The target is a DUF192 domain-containing protein from Rhodomicrobium.

Target sequence: MIFNRASLTIETANGPVPLDVEIADTDSKREQGLMFRRSLAENQGMIFLFGREREITMWMKNTFIPLDMVFIGDDWRVVSIAQNAEPFSIDVISSRRPASRVLEIGAGQARKLGLKVGDRVSLKK

Starting nanobody (VHH), numbered sequentially along the chain: QVQLQESGGGLVQAGGSLRLSCKASGISDTPDLMTWYRQAPGKERELVALITDGGRKKTVDSVKGRFTISRDNVQNTVYLEMNNLKPEDTAVYYCNAFRGGYMVPYWGQGTQVTVSS

Structure prediction before any mutation:
């Protein structure tokens, strides 16, 4: 399975943060996600595009990489952040608020980069 | 599209038992995770139990020892056996299913469970 890549920027209080992301924009790509990946660089991630704004619930199916999950609303602002999802956990992780996108990055990156609820995100293909 | 149909609810006295069922249809493969949620009047929907296609399972503390989740992977059906029911278990019970790493964005009508004292 091949994922298209794009440039993503998060506008944080500490300035813009650029990321190189893969795009999960089809049912099969979203179902695959980051499963079976061995590593993820600090400047890399995957953005899931769900289209409609609604509560999104995820889990760490077959995921070796510990992750932070950043939930993004229709207005391209961060609505919630779930930190430190553990590999292979069967716990479910909810956006808890309506979202239409999820950015997955390496665990600890949300804190290191100073990401906050309300931060603006932009994606350039 | 995945469709979810819950059944088995009803009115029962405290201390009683019910068995809920939910069939996931409109799919060709086994859902990776199946779950039960409940929603009491005026409250948010809350997770009750979950089970993977390999049989790993978890229940929330408030129902531990009283509720048991199980599934039939051939029929894509999840069950919730509820014992020693309490009035605080009164809610509409919903199931859901996951494809890959995320929950399908559809809900069934749910099944009402009412526990009288």
């Amino acid at each position: 399975m091949i994922f298209n890549r794009a440039s993503l920027t998060i506008e944080t209080a500490n300035g813009p943060v650029p990321l190189d992301v893969e795009i999960a924009d089809t049912d099969s790509k979203r179902e695959q996600g980051l499963m079976f990946r061995r590593s993820l660089a600090e400047n890399q991630g995957m953005i899931f595009l769900f289209g409609r704004e609604r509560e999104i619930t995820m889990w760490m199916k077959n995921t070796f990489i510990p992750l932070d999950m950043v939930f993004i609303g229709d207005d391209w602002r961060v609505v919630s952040i779930a930190q430190n999802a553990e590999p292979f956990s069967i716990d479910v992780i909810s956006s808890r608020r309506p979202a239409s996108r999820v950015l997955e990055i390496g665990a600890g990156q949300a804190r290191k980069l100073g990401l906050k609820v309300g931060d603006r995100v932009s994606l350039k293909k | 599209q995945v469709q979810l149909q819950e059944s088995g609810g009803g009115l029962v006295q405290a201390g009683g038992s019910l068995r809920l069922s939910c069939k996931a249809s409109g799919i060709s493969d086994t859902p990776d995770l199946m779950t039960w949620y409940r929603q009491a009047p005026g409250k948010e929907r809350e997770l009750v139990a979950l089970i993977t296609d390999g049989g790993r399972k978890k229940t929330v503390d408030s129902v531990k020892g009283r509720f048991t989740i199980s599934r039939d992977n051939v029929q894509n059906t999840v069950y919730l056996e509820m014992n020693n029911l309490k009035p605080e278990d009164t809610a509409v019970y919903y199931c859901n299913a996951f494809r890959g790493g995320y929950m399908v964005p559809y809900w069934g009508q749910g099944t009402q469970v009412t526990v009288s004292s």

All structures here are computer models, and the effects on binding are predicted from them, not measured.

The first mutant, D32P/L50M/Y102P, is predicted to bind far more weakly than the starting design, which remains the baseline. In the baseline, D32 in CDR1 forms a salt bridge with target K61, L50 in CDR2 rests against target I90, and Y102 in CDR3 lies among target R30, E31, F50 and M58. The mutant cannot be placed reliably on the target, so its contacts are unknown. The prolines remove a charge and an aromatic ring while restricting the backbone of two loops, any of which could contribute.

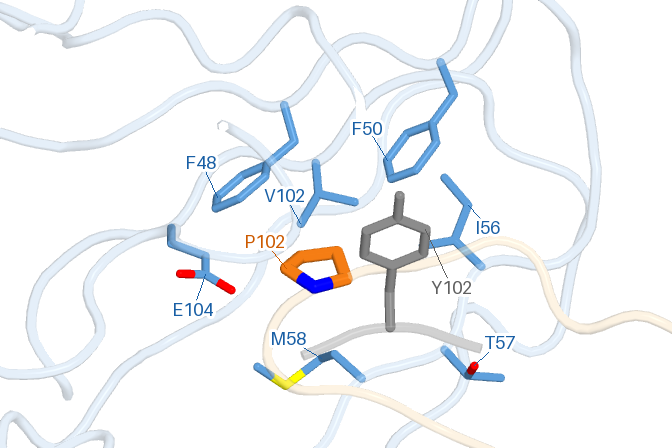
Y102P is shown with the old side chain in gray, the new one in orange, and target residues including F48, F50 and M58 in blue. Here and below, any dashes link polar atoms that lie close in one sampled model; only those that persist from model to model count as bonds in the text.

With L33P/Y102K, predicted affinity decreases sharply, and neither replacement is kept. L33 in CDR1 ordinarily leans on target W59, but the mutant has no dependable binding position. Proline may distort CDR1, while lysine seems a poor substitute for a ring that lies against hydrophobic F50 and M58 and positively charged R30 of the target. Y102 is again changed alongside another residue, so its share of the loss is uncertain.

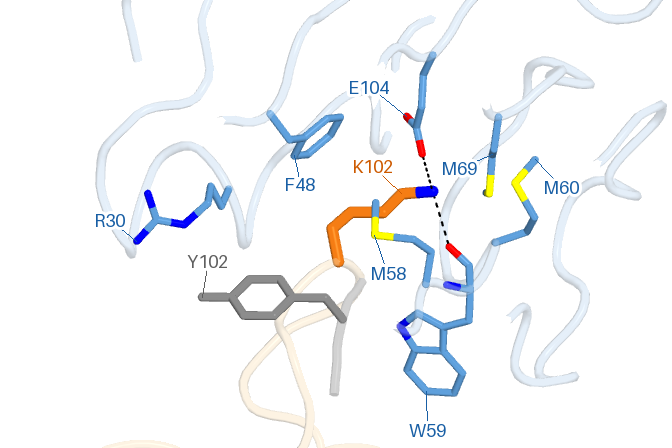
Y102K is shown with nearby target residues, including R30, F48, M58 and W59.

D32Y/R99N/M103Y is expected to be a much weaker binder and is set aside. The replacements remove the charges that pair binder D32 with target K61 and binder R99, in CDR3, with target E31. They also put a bulky ring at binder position 103, where methionine lies against target T57 and shares a backbone hydrogen bond with it. Losing the salt bridges is a plausible cause, although the modelled complex is too uncertain to confirm this.

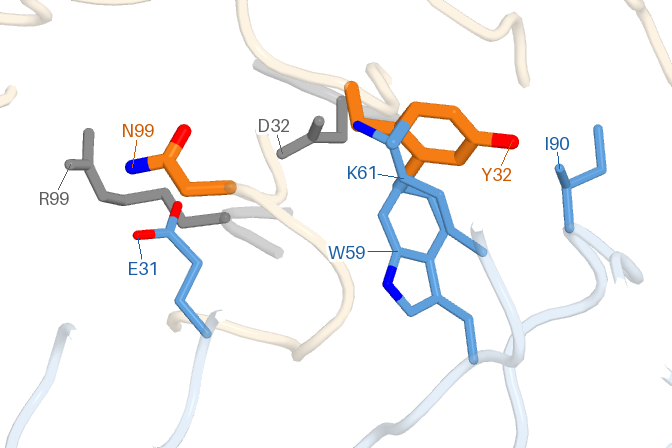
D32Y/R99N is shown with target E31, W59, K61 and I90.

For L33M/R99K/G101T, predicted affinity increases, and this mutant becomes the baseline. In CDR3, T101 keeps the backbone hydrogen bond that glycine makes with target W59, adds hydrogen bonds to the backbone of target R30 and E31, and touches target M35. Threonine seems suited to this mixed surface because it offers both a hydroxyl and a methyl group. The longer, flexible M33 retains contact with target W59 and also reaches I90 and V92.

There are costs: K99 only grazes target E31, without arginine's salt bridge, and binder F98 loses its contact with target W59. Further along CDR3, M103 trades packing against target T57 for another hydrogen bond, and V104 meets target R54 as P105 loses its hydrogen bond there. The gains at 33 and 101 probably outweigh the losses, but neither is tested alone.

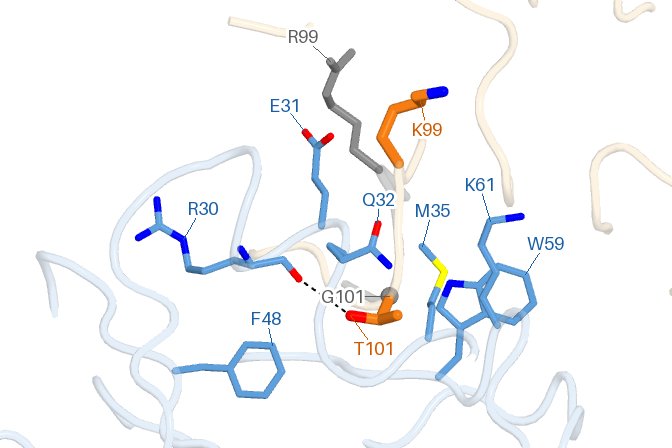
R99K/G101T is shown with target residues including R30, E31, M35 and W59.

The mutant F98L/K99R/T101A is predicted to bind more weakly than this new baseline and is dropped. R99 recovers the salt bridge with target E31. A101 preserves the backbone pairing with target E31 and W59, but the smaller side chain gives up the hydrogen bond to target R30 and the contact with M35. In CDR3, L98 just brushes target T57 and W59, where phenylalanine brushes T57. The restored salt bridge apparently cannot make up for the other changes.

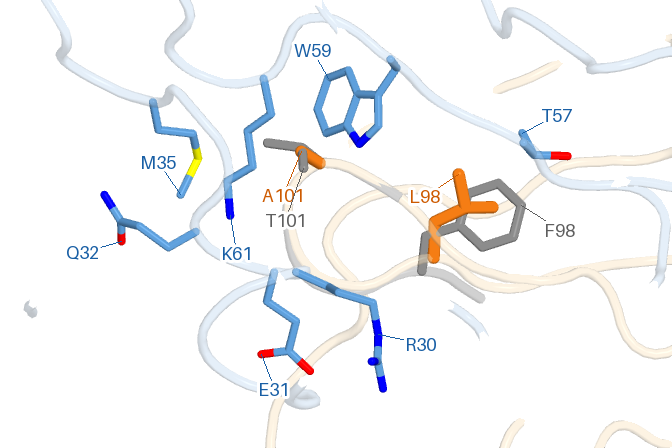
F98L/T101A is shown with target residues including R30, M35, T57 and W59.

M33Y/M103Q/P105L brings a large decrease in predicted affinity, leaving the baseline unchanged. Before the replacements, M33 fits against target W59, I90 and V92, M103 hydrogen-bonds through its backbone to target T57, and P105 rests on target E55 and T57. No trustworthy arrangement emerges for the mutant. A rigid tyrosine may not fit where methionine does, and removing the proline may loosen the end of CDR3.

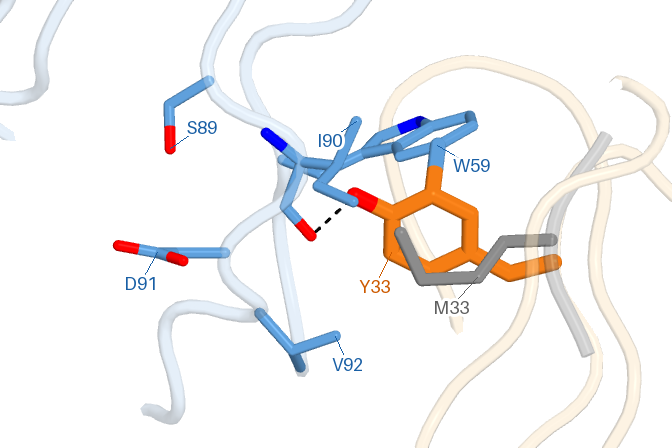
M33Y is shown with target W59 and the stretch from S89 to V92.

F98L alone is expected to give a weaker binder, so phenylalanine stays. In this baseline F98 makes only marginal contact with target T57, and leucine makes similarly marginal contact with target W59. These contacts do not explain the decrease. The result does suggest that F98L could account for at least part of the loss with F98L/K99R/T101A, which therefore cannot be assigned to alanine alone.

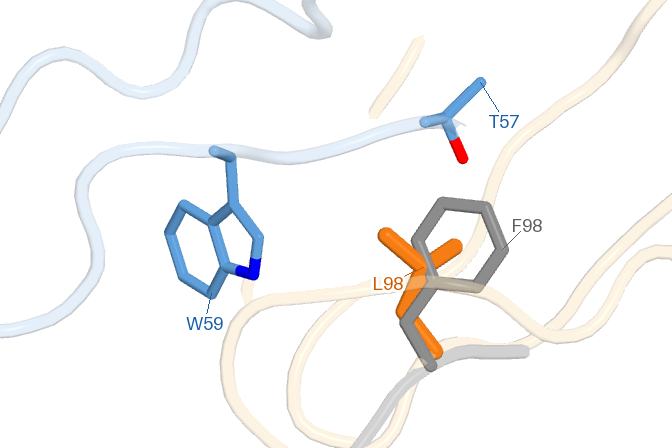
F98L is shown beside target T57 and W59.

With M33I/R56W, the nanobody is predicted to bind much more weakly, and both replacements are discarded. Binder M33 and R56, the latter in CDR2, approach the same part of the target around I90, and R56 also hydrogen-bonds to the backbone of target F88. The mutant's placement is unresolved. Isoleucine is shorter than methionine and branches near the backbone, while tryptophan lacks arginine's flexibility, so shape may matter here as much as hydrophobicity.

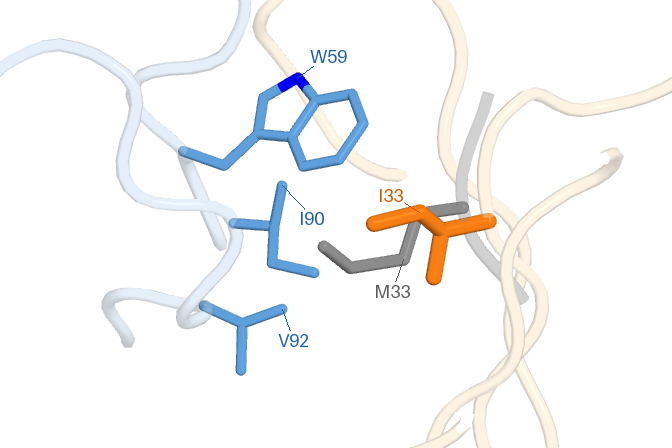
M33I is shown with target W59, I90 and V92.

Predicted affinity decreases steeply for L50I/T101D/Y102S, and the baseline stands. With no reliable model of the complex, only the old contacts offer clues. Aspartate at 101 would bring a negative charge near target E31 and the nonpolar M35. Serine at 102 cannot cover the surface that tyrosine spans across target R30, E31, F50 and M58. L50I also alters the shape presented to target I90, and the effects cannot be separated.

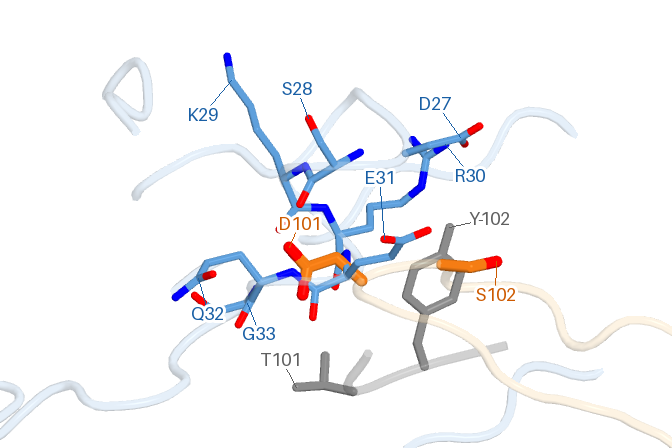
T101D/Y102S is overlaid on the baseline's pose, with target residues D27 through G33.

The single replacement T30I, in CDR1, is predicted to make the nanobody bind more tightly and joins the baseline. Neither threonine nor isoleucine has a persistent contact with the target. Elsewhere, binder F98 regains target W59 and K99 forms a salt bridge with target E31. Meanwhile M33 loses target V92, V104 loses target R54, and M103 gives up its extra hydrogen bond to target T57. The benefit appears indirect, perhaps arising from a change in how CDR1 and CDR3 settle together.

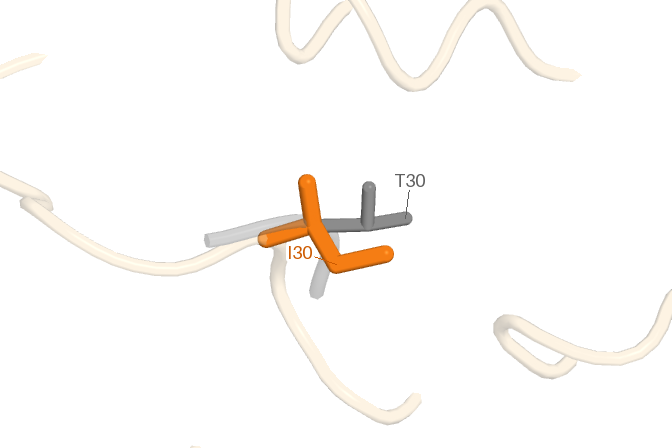
T30I is shown on the binder, with no target residue close enough to draw.

On this baseline, F98L causes a large decrease in predicted affinity and is not adopted. The phenylalanine ring now lies against target T57, M58, W59 and V92, whereas leucine only skims T57 and W59. The K99 salt bridge, the packing of M103 and the hydrogen bond from P105 to target R54 also disappear, despite gains such as binder V104 reaching target F50. The same replacement costs more than before, probably because the ring is now more fully engaged.

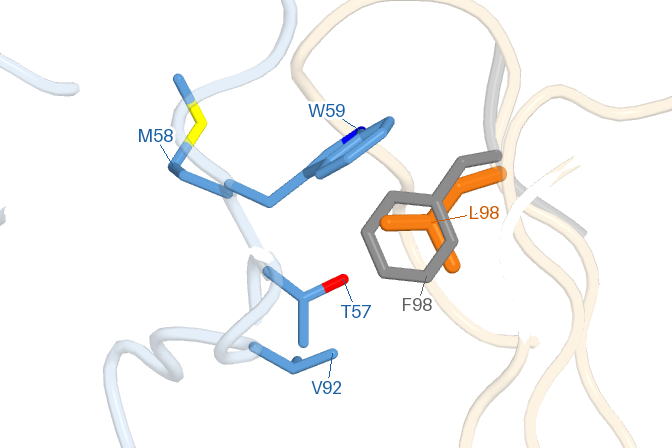
F98L is shown with target T57, M58, W59 and V92.

K57T/F98L is expected to be a far weaker binder, so the baseline holds. Binder position 57, in CDR2, has only glancing contact with target I90 as either lysine or threonine. L98 does settle against target W59, but misses T57, M58 and V92, and binder K99 again loses its salt bridge. Given the result for F98L alone, the missing ring is the likely cause.

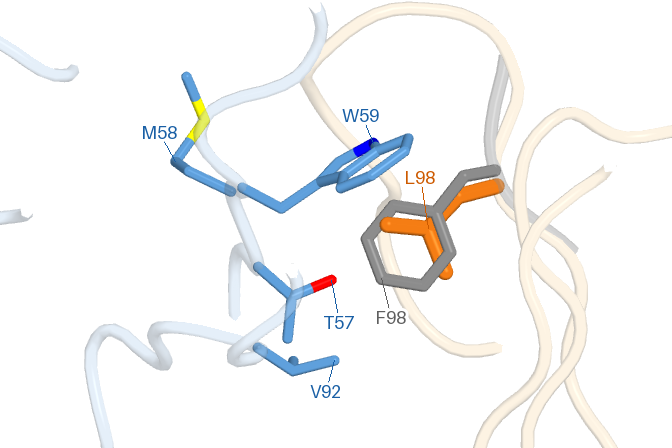
The F98L replacement of K57T/F98L is shown among target T57, M58, W59 and V92.

K57T/V104L is expected to be a stronger binder and becomes the baseline. Binder residue 57 still only grazes target I90, and residue 104 in CDR3 has no lasting target contact before or after. What is new is a salt bridge between binder D53 and target K61. Removing a positive charge from CDR2 might free D53 for this pairing, but the replaced residues' own contacts do not explain the gain, and neither can take sole credit.

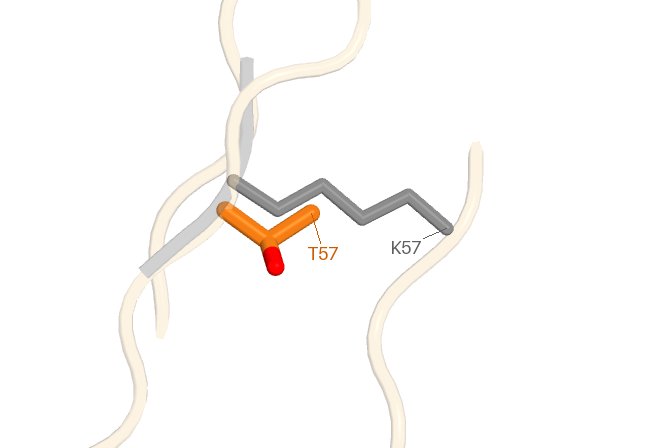
K57T is shown on the binder, with no target residue near enough to include.

G100H/P105Q is predicted to bind far more weakly and is not carried forward. Both original CDR3 residues hydrogen-bond through their backbones, G100 to target W59 and P105 to target R54. The mutant finds no well-defined position on the target. Glycine permits unusual backbone angles and proline limits them, so replacing both may disturb the loop shape that presents these bonds.

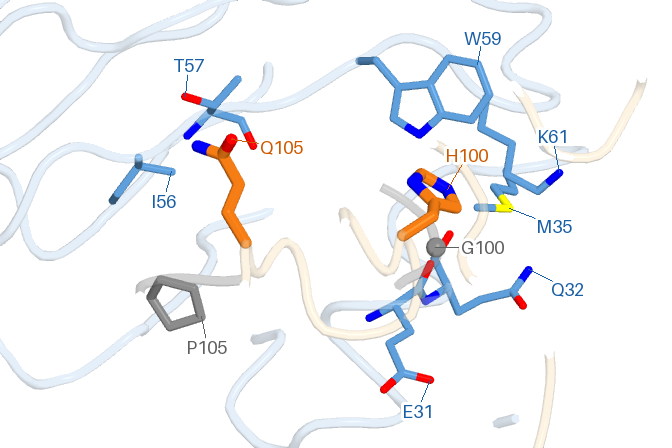
G100H/P105Q is overlaid on the baseline's pose, with target residues including E31, T57, W59 and K61.

For G100D/T101I/Y106F, predicted affinity decreases greatly, and the baseline is retained. D100 keeps the backbone hydrogen bond to target W59 and pairs with target K61, but it sits close to the like charge of target E31, and binder D53 loses its own bridge to K61. I101 touches target M35, F48 and M58 and stays bonded to W59, yet loses the hydrogen bonds to target R30 and E31. F106 lacks tyrosine's faint contact with target R54, and binder Y102 slips off target M58. The added hydrophobic contact apparently fails to offset the repulsion and lost bonds.

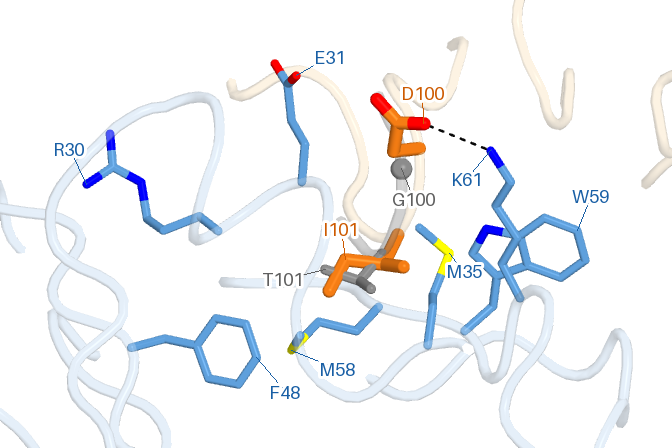
G100D/T101I is shown with target residues including R30, E31, M35, W59 and K61.

The best design overall is T30I/L33M/K57T/R99K/G101T/V104L. It is predicted to bind far more tightly than the starting nanobody, and its interface is modelled with confidence.

Final sequence: QVQLQESGGGLVQAGGSLRLSCKASGISDIPDMMTWYRQAPGKERELVALITDGGRTKTVDSVKGRFTISRDNVQNTVYLEMNNLKPEDTAVYYCNAFKGTYMLPYWGQGTQVTVSS

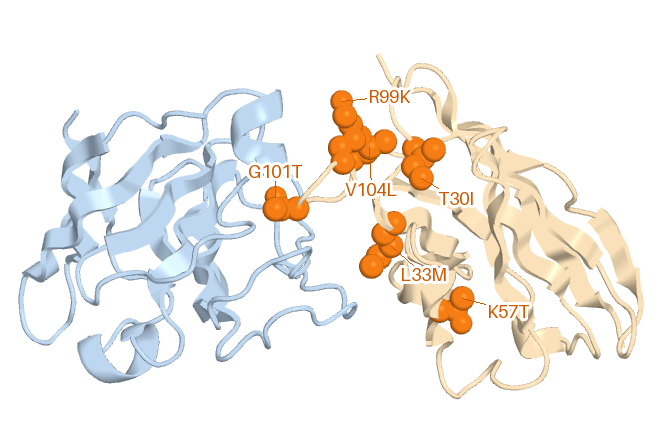
The final complex is shown with the target in pale blue, the binder in pale orange, and the side chains that differ from the start as orange spheres.

The predictions favor a binder whose CDR3 backbone hydrogen-bonds to target E31, R54, T57 and W59, with aromatic side chains at binder positions 98 and 102. The evidence is firmest for F98, since leucine alone lowers predicted affinity in two backgrounds. Support for Y102, for G100 and P105 as loop-shaping residues, and for a small hydroxyl-bearing threonine at 101 comes from combined replacements. Around target W59 and I90, the favored surface consists of a flexible hydrophobic M33 together with L50, T52 and R56. Complementary charges complete the interface: binder D32 and D53 face target K61, binder K58 faces target D91, and a lysine or arginine at 99 faces target E31.

The predictions also favor keeping binder I30 and the T57/L104 pair, although they make little or no direct contact. They disfavor mutants that shrink the aromatic residues, introduce prolines into the contacting loops, put tyrosine or isoleucine at 33, or place an acidic side chain at 100 or 101 near target E31. Apart from F98L, each of these warnings rests on several replacements made together.